# Changing a nanobody against UPF0235 protein A2V69_00575

The target was the bacterial UPF0235 protein A2V69_00575.

Target sequence: MKIFVKAKPKARENKIEKIDESNFIVSVKAAPIKGKANEAIIESLAEYFHVGNSDIEIIRGHKSREKIIEINK

Starting nanobody, numbered sequentially rather than by an antibody scheme: QVQLQESGGGLVQAGGSLRLSCAASGNLSSIWKMGWYRQAPGKERELVAGILRNGGTAYADSVKGRFTISRDNAKNTVYLQMNSLKPEDTAVYYCAVIAFVSRDDDSLYLYWGQGTQVTVSS

Here is the predicted structure of the unmutated complex.
């Protein structure tokens, strides 16, 4: 399943806001350096969807706050 | 307020093509994501295709290779070129837009079109 993510790194809190089934805002405390924000986004989404971190793949936007992410359930 | 005007639906024979269009208008700052969803009778609404303002696209596996999404940012318009249509593509197709309304507000708002019927006969 593919979703669209607006990422907000260096946020005050980690949270996921569902816009709809395919569109999410993901806030993470992690800074956008050395992949730290991406790792936090993957971890947050894995918890939200009840899957492993390996089931979450950033397909596009590794260096962008606008991401397309594959979720393997 | 934001309004979505959809066009291009209709009846077509299997193997045929249709092009859907959706124009967004109203009080908006910028459009983050535009997309197409569909709902067949007795089924849940599903993502067909989406396109981010940075050009990133995603397609449902069932339409990949047959459908192409594109957008014209100057016109705030999204298109769906639907080729090699199958009876299984029969659904109401909805345009969806996620946009910023104000420069002072970092909130994203989801807007839906009213839907356009696509019917693919065998």
């Amino acid at each position: 399943m593919k979703i669209f993510v607006k990422a907000k790194p260096k946020a005050r809190e980690n949270k996921i806001e569902k816009i709809d089934e395919s569109n999410f805002i993901v806030s993470v405390k992690a800074a956008p350096i050395k992949g730290k924000a991406n790792e936090a986004i993957i971890e947050s989404l894995a918890e939200y969807f009840h899957v492993g971190n390996s089931d979450i793949e950033i397909i596009r936007g590794h260096k962008s706050r606008e991401k397309i992410i594959e979720i393997n359930k | 307020q934001v309004q979505l005007q959809e066009s291009g639906g209709g009846l077509v024979q299997a193997g045929g093509s249709l092009r859907l269009s959706c124009a967004a208008s109203g009080n908006l700052s910028s459009i983050w994501k535009m997309g197409w969803y569909r709902q067949a009778p007795g089924k849940e609404r599903e993502l067909v295709a989406g396109i981010l303002r940075n050009g990133g696209t995603a397609y449902a596996d069932s339409v990949k290779g047959r459908f192409t999404i594109s957008r014209d940012n100057a016109k705030n318009t999204v298109y769906l070129q639907m080729n090699s249509l199958k009876p299984e593509d029969t659904a109401v197709y909805y345009c969806a837009v996620i946009a910023f309304v104000s420069r002072d507000d970092d909130s994203l708002y989801l807007y839906w079109g009213q839907g356009t019927q696509v019917t693919v006969s065998s």

All structures and outcomes were computed predictions, and none was confirmed by experiment.

Round 1. The change L52→I altered a CDR2 leucine that rested against target F4, E66 and I68. It likely disfavored complex formation, so the starting design remained the current lead. The variant could not be placed reliably on the target. Since the two residues are isomers, the site may be sensitive to shape as well as hydrophobicity.

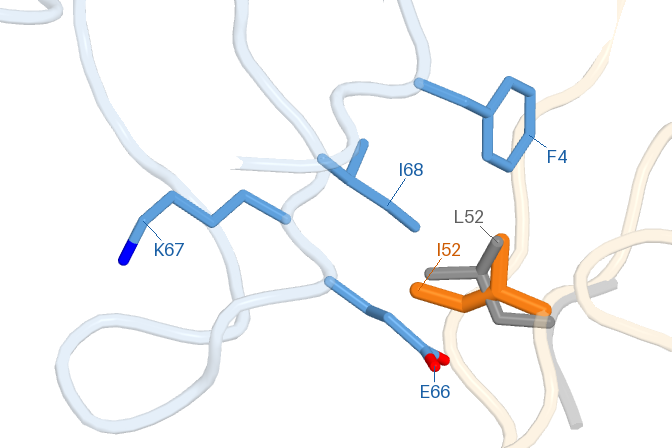
L52→I, with the old side chain in gray, the new one in orange, and target F4, E66, K67 and I68 in blue. Each close-up shows one of several predicted models, with close polar atoms joined by dashes; a bond that most other predictions lack is treated as absent in the text.

Round 2. K33→Q in CDR1 was paired with G56→D in CDR2. The lysine had lain against target F4 and N23, while the glycine grazed target R60 and I68. All told, the variant was predicted to bind more strongly, and it became the current lead. Q33 kept the contact with target F4 and hydrogen-bonded to N23, and D56 settled against target R60. Either the new bond or an acid beside arginine could have helped.

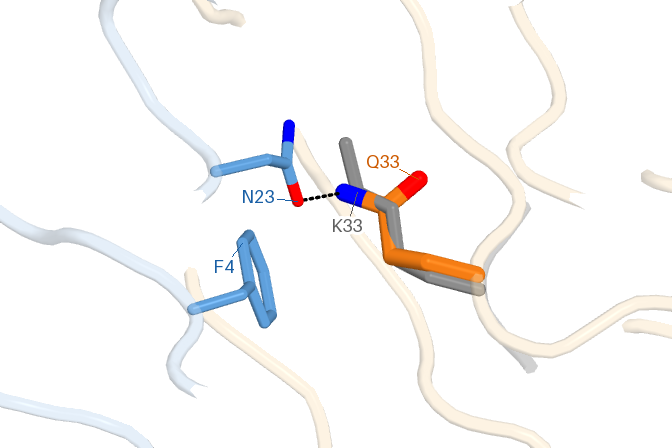
K33→Q beside target F4 and N23.

Round 3. I98→Y replaced a CDR3 residue that touched target I19 and N23. The prediction was reduced binding, and the change was dropped. Tyrosine hydrogen-bonded to target D20 and N23, while binder Y37 and Q33 lost their bonds to those respective residues. The ring may have been too bulky despite its polar contacts.

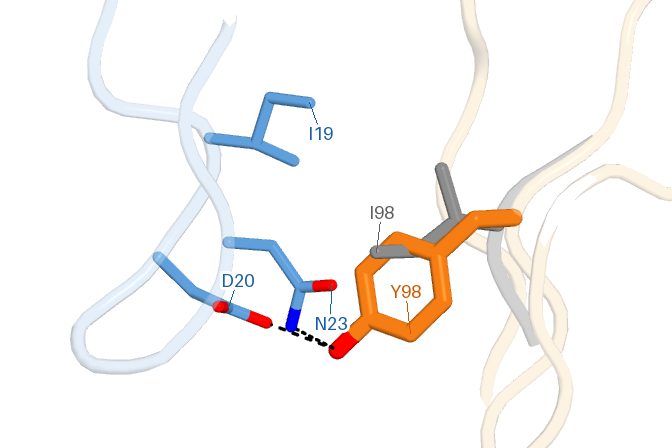
I98→Y with target I19, D20 and N23.

Round 4. L52→P and L110→I changed leucines that met target F4 and E66 and, from CDR3, target I19 and D20. The pair likely disfavored complex formation greatly and was discarded. No dependable pose emerged. Proline may have distorted CDR2, although its effect was not isolated.

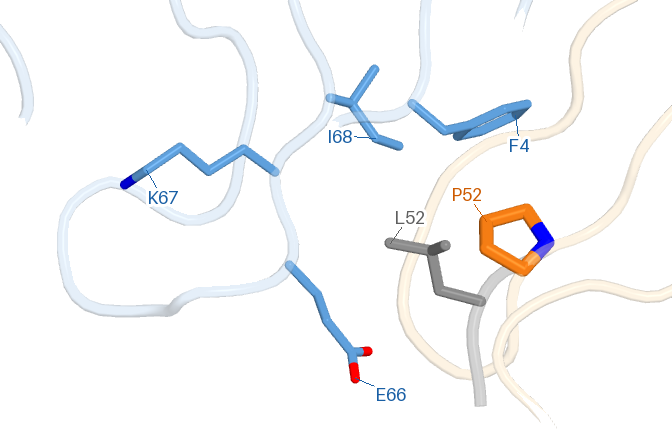
L52→P near target F4, E66, K67 and I68.

Round 5. A58→N enlarged a CDR2 alanine nestled against target K2, F4 and I68. Overall, the variant was predicted to bind far more weakly, so alanine stayed. Its placement was uncertain, but a polar amide plausibly fitted poorly where a methyl group had met hydrophobic side chains.

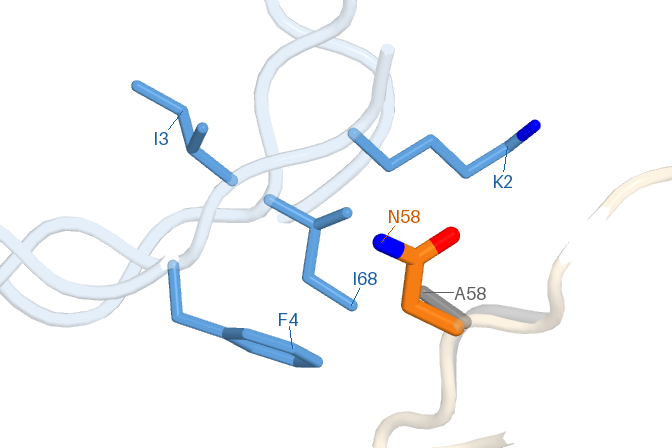
A58→N laid onto the earlier design's pose, with target K2, I3, F4 and I68.

Round 6. W32→R, G50→E and L110→N came together. In CDR1, W32 had covered target F4, V5, K6 and E66, hydrogen-bonding to the last. G50 in CDR2 had skimmed target F4, and L110 had met target I19 and D20. The predicted call was sharply reduced binding, and none was kept. No trustworthy complex was found. Placing charges beside the target's F4 ring was one possible cost.

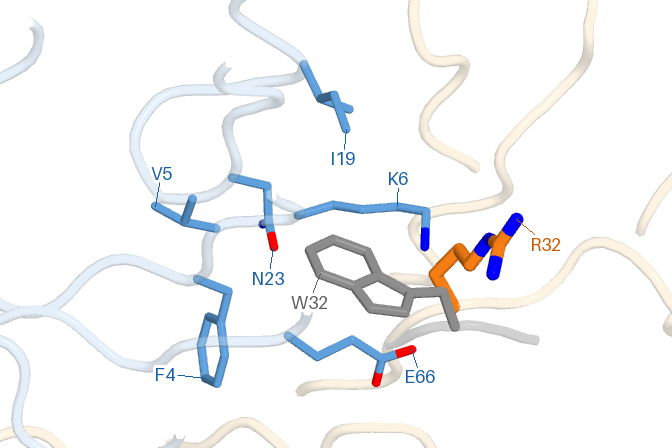
W32→R laid onto the earlier design's pose, near target F4, V5, K6 and E66.

Round 7. L52→E changed the leucine on target F4 and E66, while D106→E lengthened a CDR3 acid salt-bridged to target K8. Together they likely disfavored complex formation strongly and were rejected. The binding geometry was unresolved, though E52 would have traded hydrophobic contact for a negative charge near the acidic target E66.

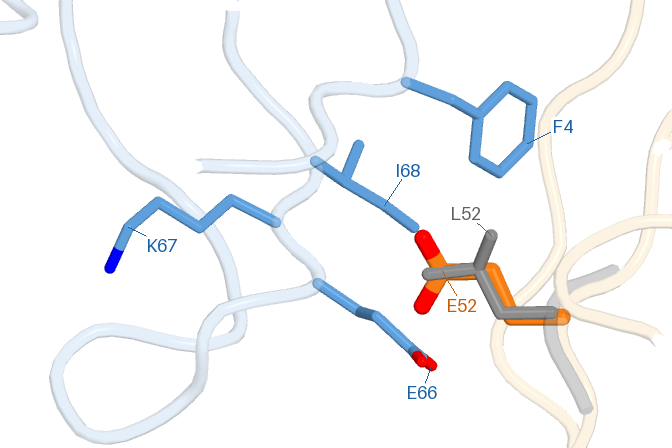
L52→E with target F4, E66, K67 and I68.

Round 8. L110→F put an aromatic ring where leucine had touched target I19 and D20. All told, the variant was expected to bind much more weakly, and the current lead stood. With no reliable pose to inspect, limited room at this position was only an inference.

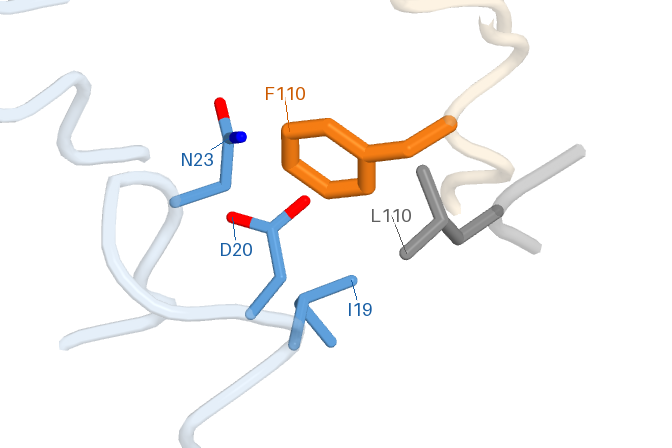
L110→F beside target I19, D20 and N23.

Round 9. Q33→H, A58→P and L110→M spanned all three CDRs. On the target, the glutamine had contacted F4 and N23, the alanine K2, F4 and I68, and the leucine I19 and D20. The prediction was greatly reduced binding, and the set was dropped. No credible arrangement emerged to show which change was responsible.

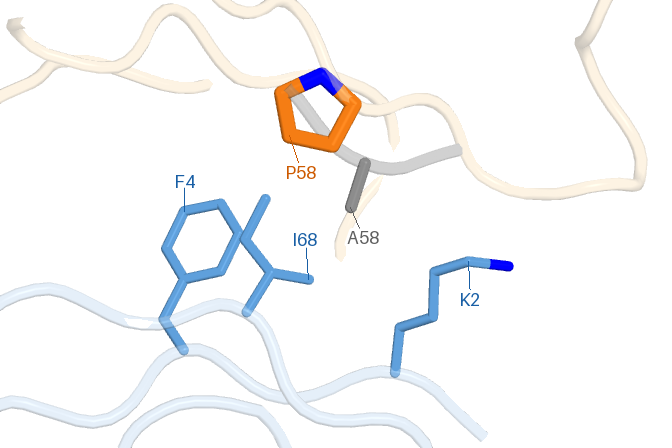
A58→P near target K2, F4 and I68.

Round 10. G50→P replaced the glycine that brushed target F4, and L108→I altered a CDR3 leucine lying on target I19 and I25. The pair likely disfavored complex formation and was not retained. P50 pressed against target F4 and I108 kept both partners, but binder L52 and R53 stopped packing against target E66. Proline may have shifted CDR2, though the isoleucine could also have contributed.

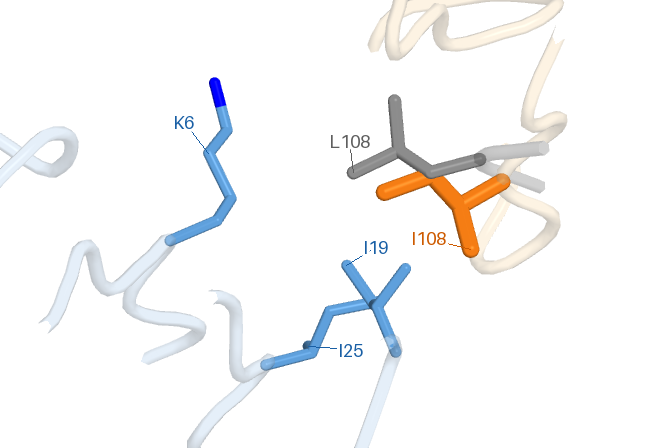
L108→I with target K6, I19 and I25.

Round 11. L52→F and A58→S changed the leucine on target F4 and E66 and the alanine on target K2, F4 and I68. On balance, the variant was predicted to bind more weakly and was set aside. F52 additionally reached target K67 and I68, but S58 lost target K2, as did the salt bridge from binder D61. The losses around that lysine may have outweighed the ring's wider reach.

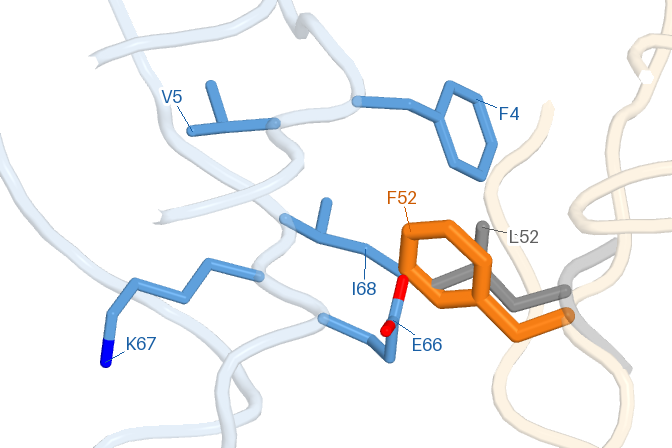
L52→F among target F4, V5, E66, K67 and I68.

Round 12. I98→V removed one carbon from the side chain touching target I19 and N23. The predicted call was greatly enhanced binding, and this variant became the current lead. Valine kept both contacts. Binder Y37 now met target S22 and binder Y59 made a backbone hydrogen bond to target K2, although the bonds from Q33 to target N23 and from Y37 to target D20 disappeared. A smaller residue may have let the surfaces seat better, consistent with the tyrosine result.

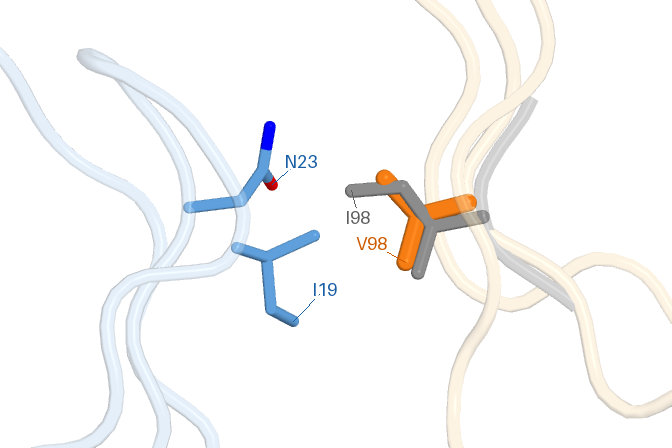
I98→V beside target I19 and N23.

Round 13. R53→Q, A58→S and L108→F were combined. R53 in CDR2 had formed a salt bridge with target E66 while sitting near the like-charged K6. A58 had touched target K2, F4 and I68, and L108 target I19 and I25. The trio likely disfavored complex formation and was discarded. Q53 scarcely reached target E66, S58 again lacked target K2, and F108 kept the leucine's partners. Losing the salt bridge or the lysine contact could explain the decline.

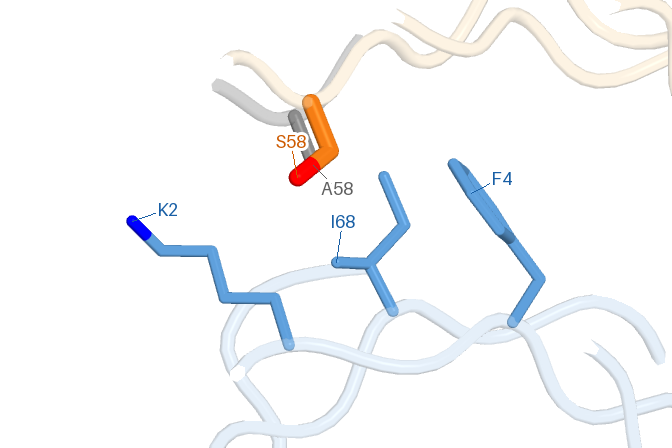
A58→S with target K2, F4 and I68.

Round 14. G50→L and V98→Y enlarged the glycine at the edge of target F4 and the valine on target I19 and N23. All told, the variant was predicted to bind far more weakly, and neither change survived. It could not be positioned with confidence. Crowding seemed plausible, since tyrosine alone had already fared poorly at position 98.

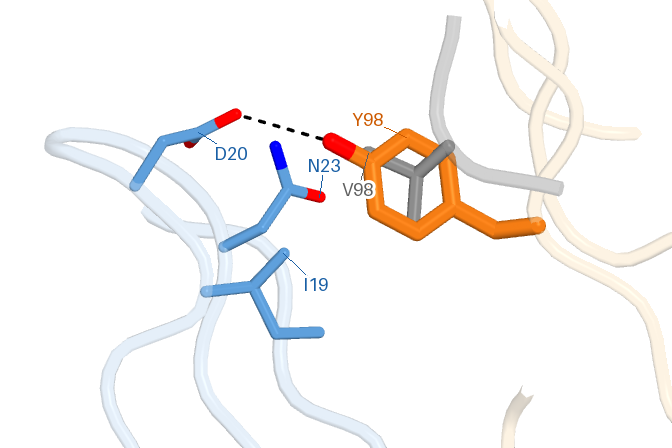
V98→Y near target I19, D20 and N23.

Round 15. L52→N, F100→Y and L108→H came next. In the current lead, L52 lay on target F4, E66 and I68, F100 in CDR3 grazed target K6, and L108 met target I19 and I25. The prediction was sharply reduced binding, so all three were dropped. Y100 leaned on target K6 and H108 added a hydrogen bond to target E17. However, N52 kept only a glancing contact with target E66, and binder W32 lost its bond to that residue. The gains probably could not replace the hydrophobic cover from L52.

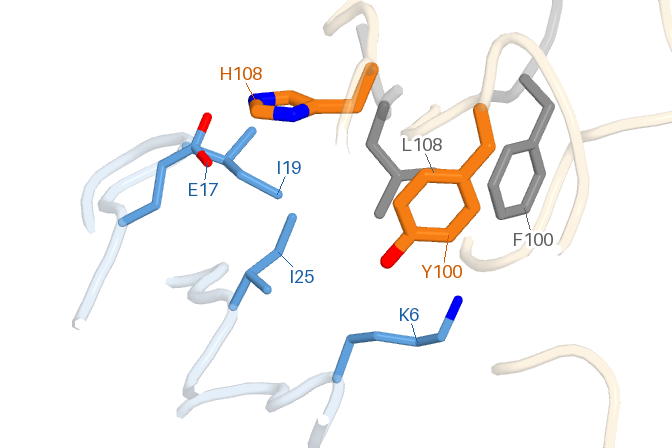
L108→H and F100→Y with target K6, E17, I19 and I25.

Round 16. G50→S and F100→V altered residues that lightly touched target F4 and K6, respectively, while L110→I changed a leucine now resting on target D20. The set likely disfavored complex formation severely and was rejected. No dependable pose was available to explain why.

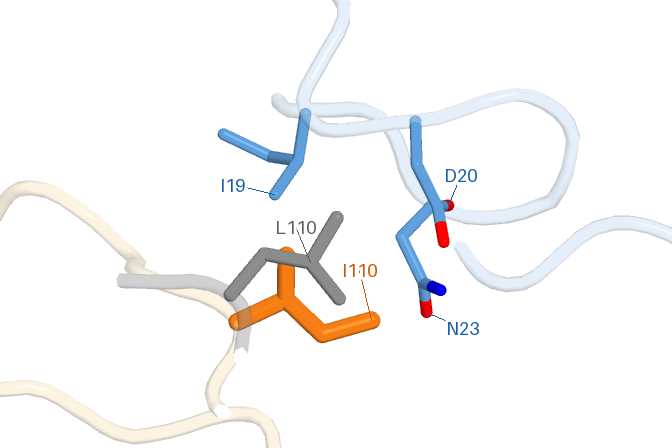
L110→I beside target I19, D20 and N23.

Round 17. W32→F, I51→V and L110→P were made together. W32 had covered target F4, V5, K6 and E66 and hydrogen-bonded to E66, I51 in CDR2 had skimmed target F4, and L110 had met target D20. Overall, the variant was predicted to bind more strongly, and it became the current lead. F32 kept the packing without the hydrogen bond, V51 remained peripheral, and P110 lay against target I19. Binder Q33 regained its bond to target N23, and Y37 bonded to target S22. Smaller nonpolar residues may have improved the fit, but no single change could be credited.

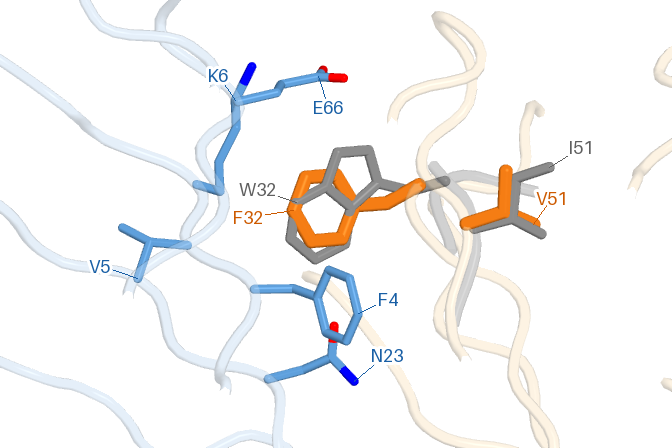
W32→F and I51→V with target F4, V5, K6, N23 and E66.

The best design therefore carried W32→F, K33→Q, I51→V, G56→D, I98→V and L110→P, and it was predicted to bind far more strongly than the starting nanobody.

Final sequence: QVQLQESGGGLVQAGGSLRLSCAASGNLSSIFQMGWYRQAPGKERELVAGVLRNGDTAYADSVKGRFTISRDNAKNTVYLQMNSLKPEDTAVYYCAVVAFVSRDDDSLYPYWGQGTQVTVSS

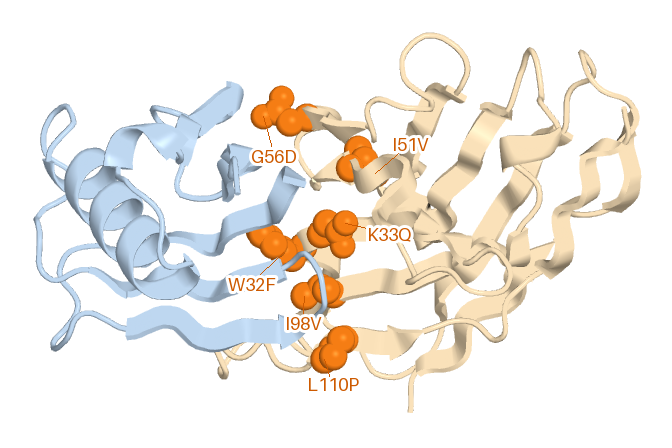
The whole final complex, with the target in pale blue, the binder in pale orange, and side chains that differ from the start as orange spheres.

For this target, the predictions favored close nonpolar packing on two strand patches. Around target F4 and I68, they favored a binder with an aromatic residue at 32, leucine at 52, alanine at 58 and glycine retained at 50. Around target I19 and I25, they favored valine at 98, the clearest single gain, alongside leucine at 108 and a compact proline at 110, the latter tested only in combination.

Polar partners bordered these patches in the favored design. Binder R53, D61, D106 and R45 formed salt bridges with target E66, K2, K8 and E21, respectively. Binder Q33 and Y37 hydrogen-bonded to target N23 and S22, and binder D56 lay against target R60. The predictions argued against bulky rings at binder positions 98 and 110, against replacing L52 even with its isomer, and against polar residues at 58.